# Minibinder mutations against the Legionella glycine cleavage H protein

The most distinctive residue of this site is the lysine that carries the lipoyl cofactor in H proteins. The target was the lipoyl-binding domain of the glycine cleavage system H protein from Legionella pneumophila, and the binder was a 70-residue miniprotein.

Target sequence: EVTVGITDHAQELLGDMVFVELPEIGDEVSAGQELGVVESVKAASDFYAPISGVVTAVNEAVGKNPALVNHDPYHEGWLVKLK

Starting binder: GSEEEIERILEKYQELAEEAEEAWEEEFEEALEEAGGKKPRLPAQVWVKLDDDPDKVYTVAPPAVLKLLQ

The starting binder paired its strands with the target's and laid its first helix against target His9, Ala10, Leu13 and Leu14. All structures and binding effects here were computed and still need testing at the bench. Every mutation was in the binder, and each mutant was built on and compared with the reference, the best design up to that point.

## Glutamine in place of Tyr13, aspartate in place of Glu25, serine in place of Thr59, aspartate in place of Pro62

These mutations appeared to impair predicted binding. Asp25 gained a hydrogen bond to target His9 and Asp62 met target Tyr48, while binder Pro63 lost target Gly32. Losing a rigid proline may have outweighed the gains, but no mutation was isolated.

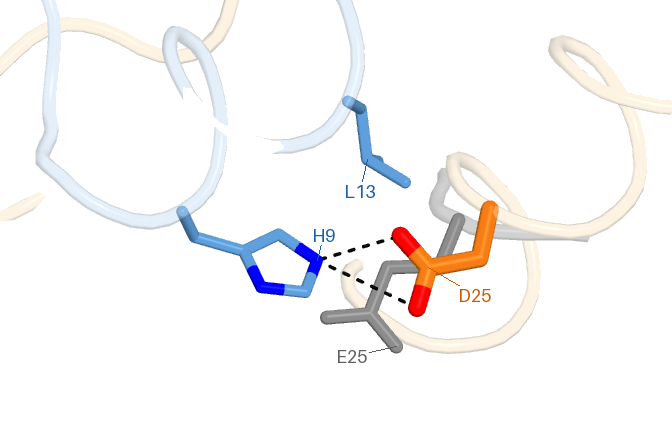
Aspartate in place of Glu25 near target His9 and Leu13, with the old side chain gray, the new one orange and target residues blue. Only one of the repeated predictions is pictured each time, with dashes for its possible hydrogen bonds; the description keeps to bonds found in a majority of the models.

## Isoleucine in place of Leu42, phenylalanine in place of Trp47

The target was predicted to bind this mutant about as well as the reference. Phe47 kept tryptophan's packing against target Thr3 through Thr7, Pro73, Tyr74 and Trp78, but lost its side-chain hydrogen bonding. Ile42 lost a backbone bond to target Asp46. Aromatic bulk at binder position 47 probably mattered more than the indole's hydrogen bonding.

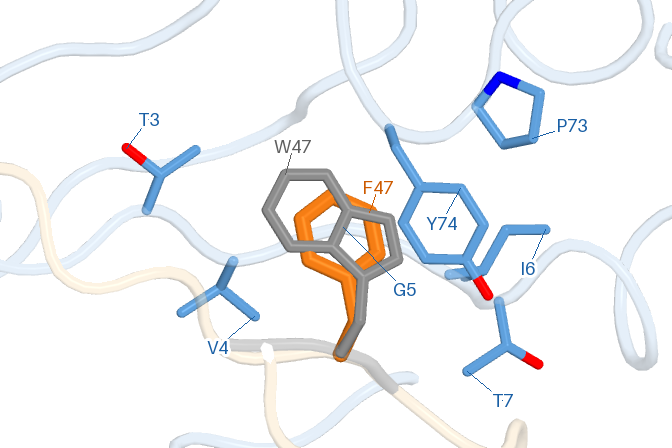
Phenylalanine in place of Trp47, with target Thr3 through Thr7, Pro73 and Tyr74.

## Tyrosine in place of Trp24, valine in place of Phe28, arginine in place of Lys39, valine in place of Leu42

The model expected binding to rise, and this mutant became the reference. Arg39 kept the salt bridge to target Glu39 and added packing on target Val41, beside the lipoyl lysine, Lys42. Tyr24 and Val42 preserved their predecessors' contacts, while Val28 gave up target Leu14. Arginine's reach and valine's strand preference may have helped, but the credit belonged to the set.

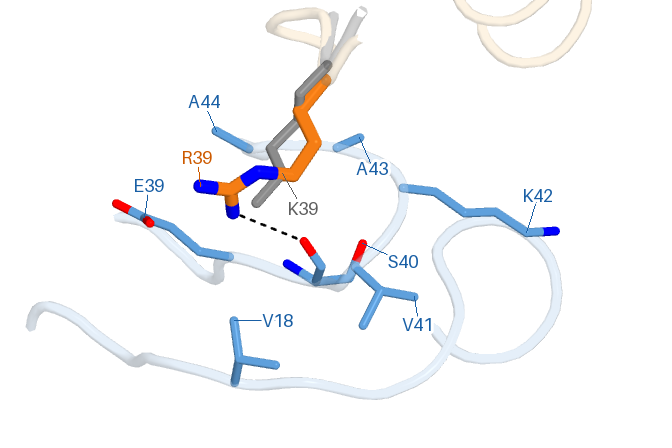
Arginine in place of Lys39, with target Glu39 through Ala44.

## Tryptophan in place of Arg39, tryptophan in place of Val42

Checked in silico, this looked like a large downgrade. Trp39 lost the salt bridge to target Glu39 and lay against target Leu13, Leu14 and Ala43. Trp42 lost the backbone bonds to target Ala44 and Asp46, suggesting that the bulky rings disrupted strand pairing.

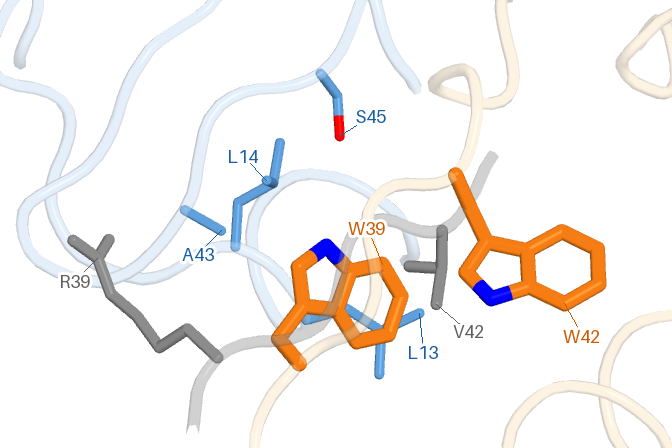
Tryptophans in place of Arg39 and Val42 near target Leu13, Leu14, Ala43 and Ser45, with the old binder laid onto the new pose.

## Arginine in place of Lys49, glutamate in place of Asp51

Computed affinity turned out about unchanged. Arg49 bonded to the backbone of target Thr3 and Tyr74 as lysine had. Glu51 lost aspartate's hydrogen bond to target Thr3 and salt bridge to target Lys81, so these seemed dispensable.

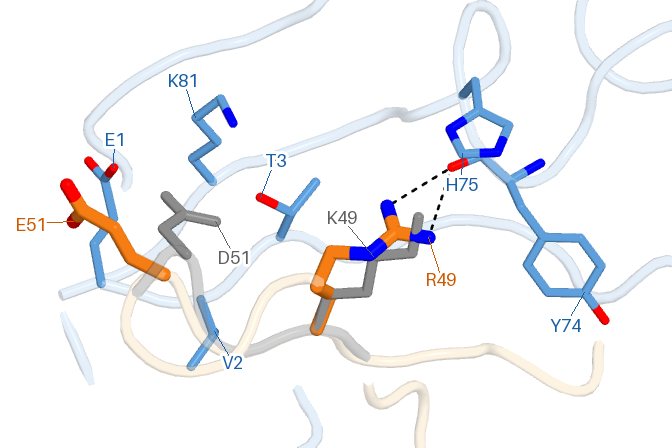
Glutamate in place of Asp51 and arginine in place of Lys49, with target Glu1, Thr3, Tyr74 and Lys81.

## Arginine in place of Lys38, glutamate in place of Asp51

This pair appeared to have little effect on modelled binding. Binder residue 38 only grazed target Lys42 in either form. Glu51 again shed its polar side-chain contacts but kept its backbone bond to target Glu1.

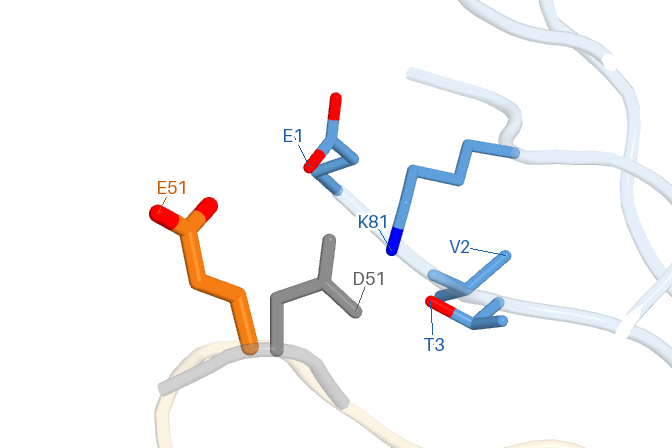
Glutamate in place of Asp51, with target Glu1, Val2, Thr3 and Lys81.

## Valine in place of Ile6, threonine in place of Glu25, valine in place of Arg41, asparagine in place of Gln45

Following these mutations, the target was predicted to be bound less well. Val41 could not replace arginine's salt bridges to target Glu34 and Asp46, and the shorter Asn45 lost a side-chain hydrogen bond to target Thr7. These losses plausibly outweighed Thr25's new bond to target His9.

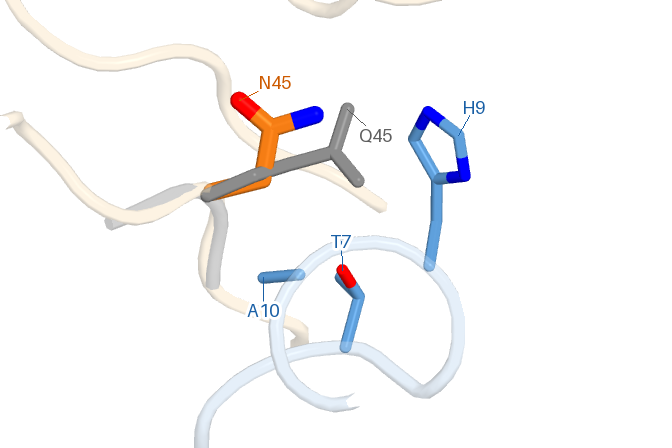
Asparagine in place of Gln45, with target Thr7, His9 and Ala10.

## Arginine in place of Lys49, methionine in place of Leu50

The model expected binding to hold. Arg49 again kept lysine's bonds, and Met50, like leucine, only brushed target Glu1 and Val2.

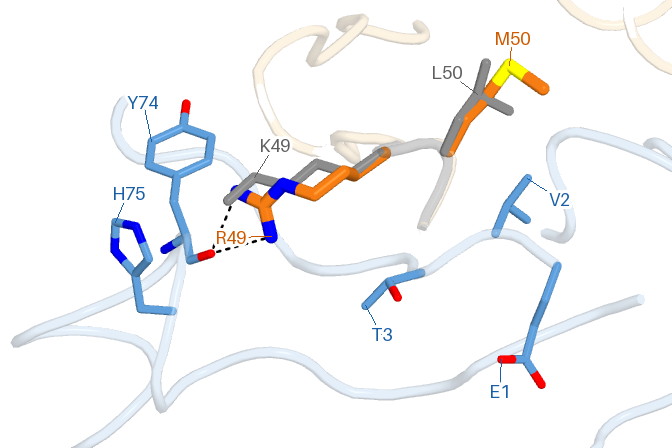
Arginine in place of Lys49 and methionine in place of Leu50, with target Glu1 through Thr3 and Tyr74.

## Methionine in place of Leu50, leucine in place of Ala61

In silico, this looked like a downgrade. The contacts did not explain it, since Met50 remained peripheral and binder residue 61 had no lasting hold on the target. The earlier tolerance of Met50 cast suspicion on Leu61.

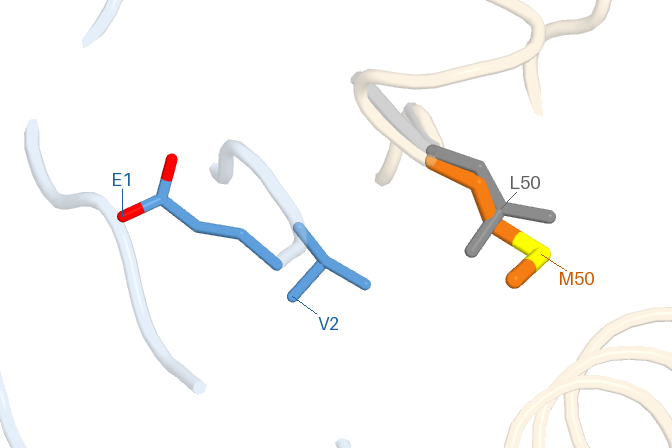
Methionine in place of Leu50, with target Glu1 and Val2.

## Asparagine in place of Ala44, phenylalanine in place of Val48

Predicted affinity turned out far lower. Asn44 traded alanine's backbone pairing with target Asp46 for other hydrogen bonds to target Ser45 and Asp46. Phe48 shifted its packing from target Val2 to Val4. A polar group beside target Ile6, or a crowded ring, could have been responsible.

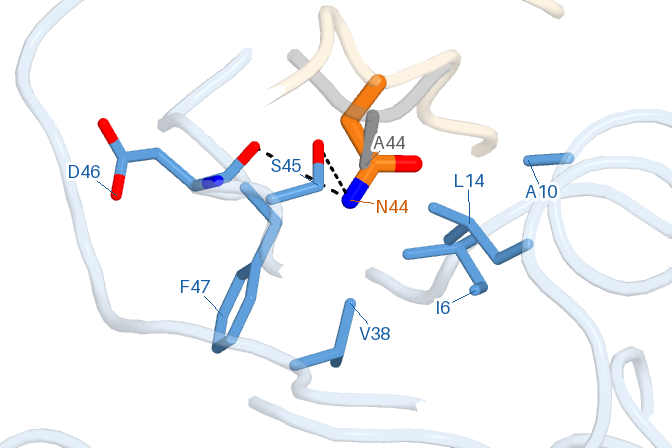
Asparagine in place of Ala44, with target Ile6, Ser45, Asp46 and Phe47.

## Lysine in place of Glu25, isoleucine in place of Ala44, glutamine in place of Lys49, phenylalanine in place of Asp51

These mutations appeared to leave predicted binding about level. Ile44 also lost the pairing with target Asp46, but packed against target Ile6, Ser45 and Phe47. That largely hydrophobic contact may have offset other losses, including binder Arg41's salt bridge to target Glu34. Gln49 and Phe51 kept only their backbone bonds.

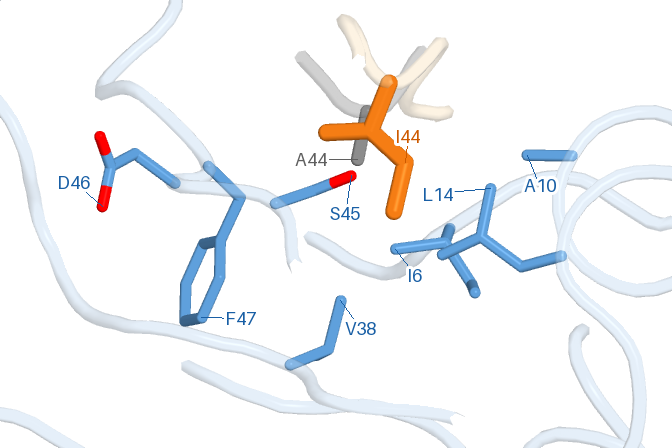
Isoleucine in place of Ala44, with target Ile6, Ser45, Asp46 and Phe47.

## Methionine in place of Glu27, glutamate in place of Asp51

The target was predicted to bind this mutant better, making it the new reference. Contacts offered no explanation: binder residue 27 had no persistent target partner, and Glu51 behaved as it had in the neutral mutants. That hinted at an indirect effect of Met27, which was never tested alone.

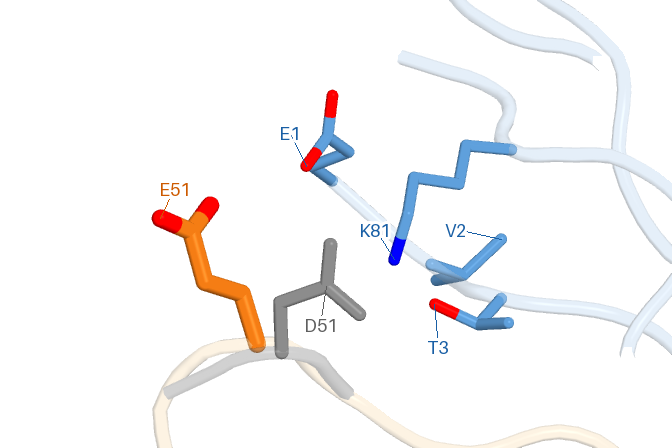
Glutamate in place of Asp51, with target Glu1, Val2, Thr3 and Lys81.

## Threonine in place of Ile6, phenylalanine in place of Glu25, leucine in place of Val46, isoleucine in place of Trp47

The model expected binding to fall. Ile47 no longer reached target Thr3, Val4, Pro73 or Trp78, and binder Tyr24 lost its hold on the target helix. New packing by Phe25 on target His9 and by Leu46 on target Phe47 and Tyr48 apparently did not compensate.

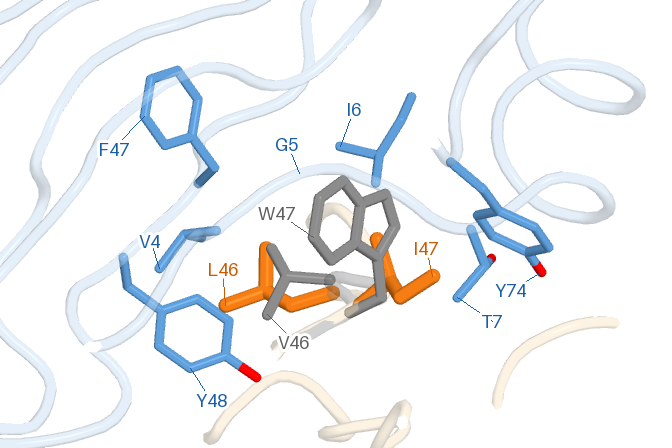
Isoleucine in place of Trp47 and leucine in place of Val46, with target Val4 through Thr7, Phe47, Tyr48 and Tyr74.

## Tryptophan in place of Tyr24, phenylalanine in place of Val28, lysine in place of Arg39, leucine in place of Val42

The computational check suggested a downgrade. With these starting residues restored, Phe28 regained target Leu14 and Lys39 lost target Val41. The reversal supported the earlier gain without revealing which mutation had produced it.

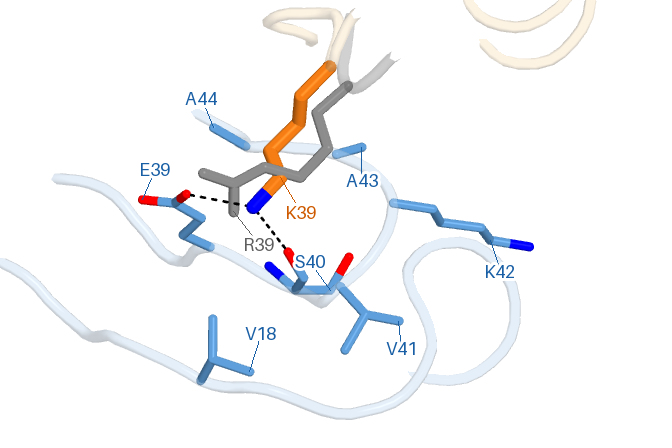
Lysine in place of Arg39, with target Glu39 through Ala44.

## Arginine in place of Glu19, arginine in place of Lys49

Modelled affinity turned out much the same. The charge reversal at binder position 19 lay outside the steady interface, and Arg49 once more matched lysine's bonds.

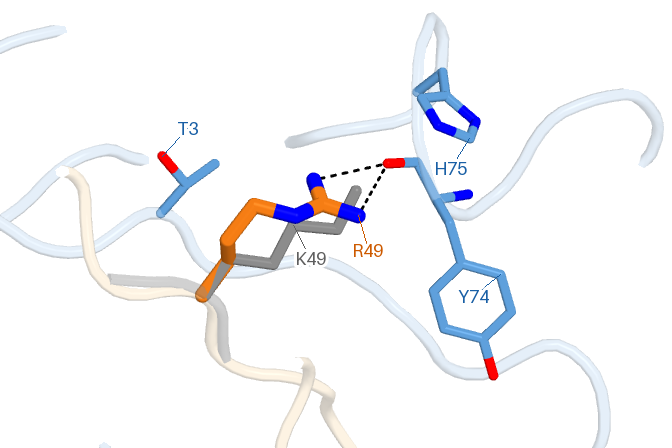
Arginine in place of Lys49, with target Thr3, Tyr74 and His75.

## Serine in place of Tyr24, leucine in place of Glu29, glutamine in place of Leu32, valine in place of Trp47

These mutations appeared to impair predicted binding severely. Ser24 lost target His9, Ala10 and Leu13, Gln32 lost target Lys42, and Val47 packed only on target Gly5, Ile6 and Tyr74. Stripping packing from several patches at once was the likely cause.

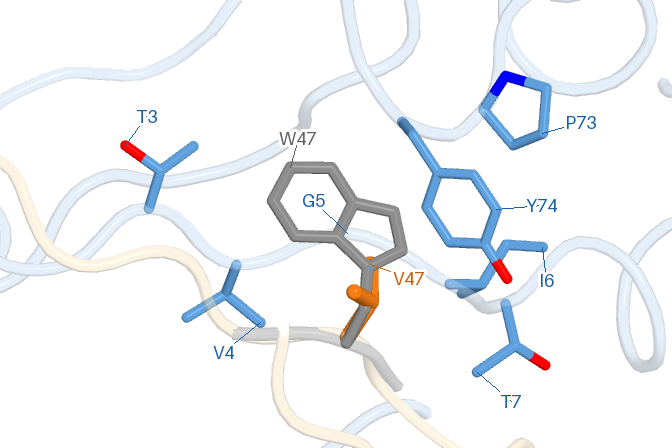
Valine in place of Trp47, with target Thr3 through Thr7, Pro73 and Tyr74.

## Isoleucine in place of Glu29, serine in place of Arg39, serine in place of Pro43, glycine in place of Ala44

Following these mutations, weaker binding was predicted. Ser39 bonded to the backbone of target Ala43 but lost the salt bridge to target Glu39. Ser43 gained a hydrogen bond to target Tyr48, though replacing proline and introducing glycine may have loosened this stretch.

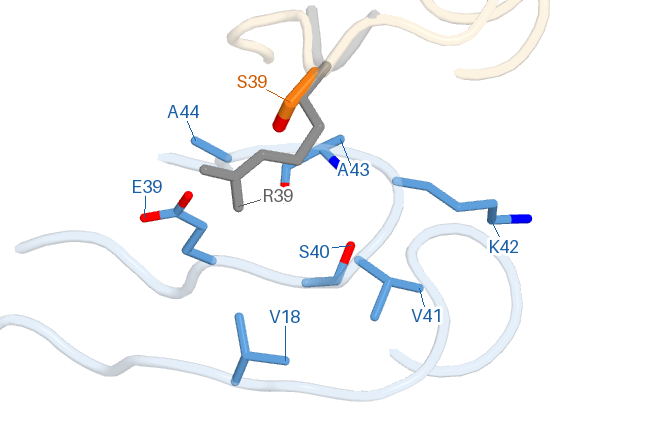
Serine in place of Arg39, with target Glu39 through Ala44.

## Phenylalanine in place of Tyr13, aspartate in place of Leu32, aspartate in place of Pro43, serine in place of Ala44

The model expected binding to fall sharply. Asp43 bonded to target Tyr48 but sat near the like charge of target Asp46. Asp32 lost leucine's packing on target Lys42, and Ser44 put a hydroxyl beside target Ile6 and Phe47. Any of these could have contributed.

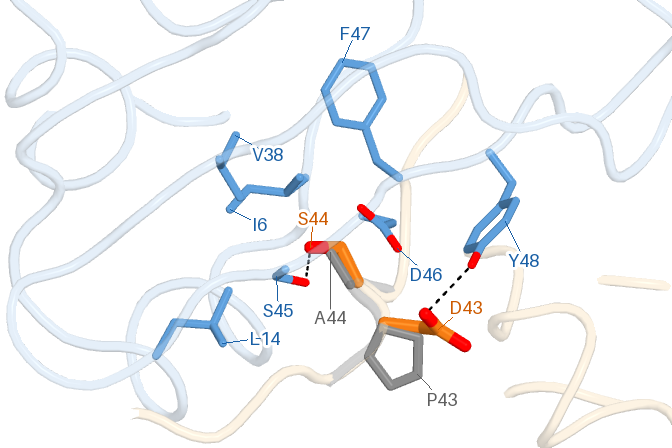
Serine in place of Ala44 and aspartate in place of Pro43, with target Ile6, Asp46, Phe47 and Tyr48.

## What the target wanted from a binder

The best design carried Tyr24, Met27, Val28, Arg39, Val42 and Glu51. It was predicted to bind far better than the starting binder, with a confidently modelled interface.

Final binder: GSEEEIERILEKYQELAEEAEEAYEEMVEEALEEAGGKRPRVPAQVWVKLEDDPDKVYTVAPPAVLKLLQ

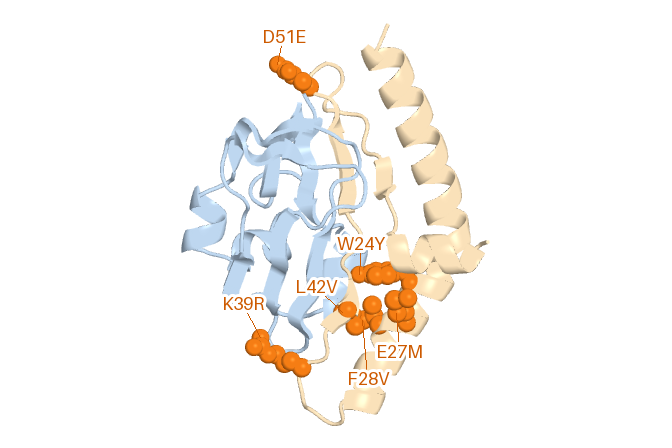
The final complex, with the target pale blue, the binder pale orange and side chains that differ from the start as orange spheres.

The predictions favored backbone pairing along two stretches of the target, Glu1 to Thr7 and Ala44 to Asp46, with a large aromatic at binder position 47. The binder's first helix did best with Tyr24 and Val28 against target Leu13, and Leu32 against target Lys42. The best design also matched the target's acidic groups, with Arg39 facing target Glu39 and Arg41 facing target Glu34 and Asp46, while its Gln45 bonded to target Thr7.

Valine suited binder position 42, and a nonpolar side chain suited position 44. Binder positions 49 to 51 tolerated substitutions, probably because the pairing there relied on the backbone. The predictions argued against smaller aliphatic residues at binder position 47, tryptophans at 39 and 42, polar residues at 32 and 44, and an acid near target Asp46, although each was seen only alongside other mutations.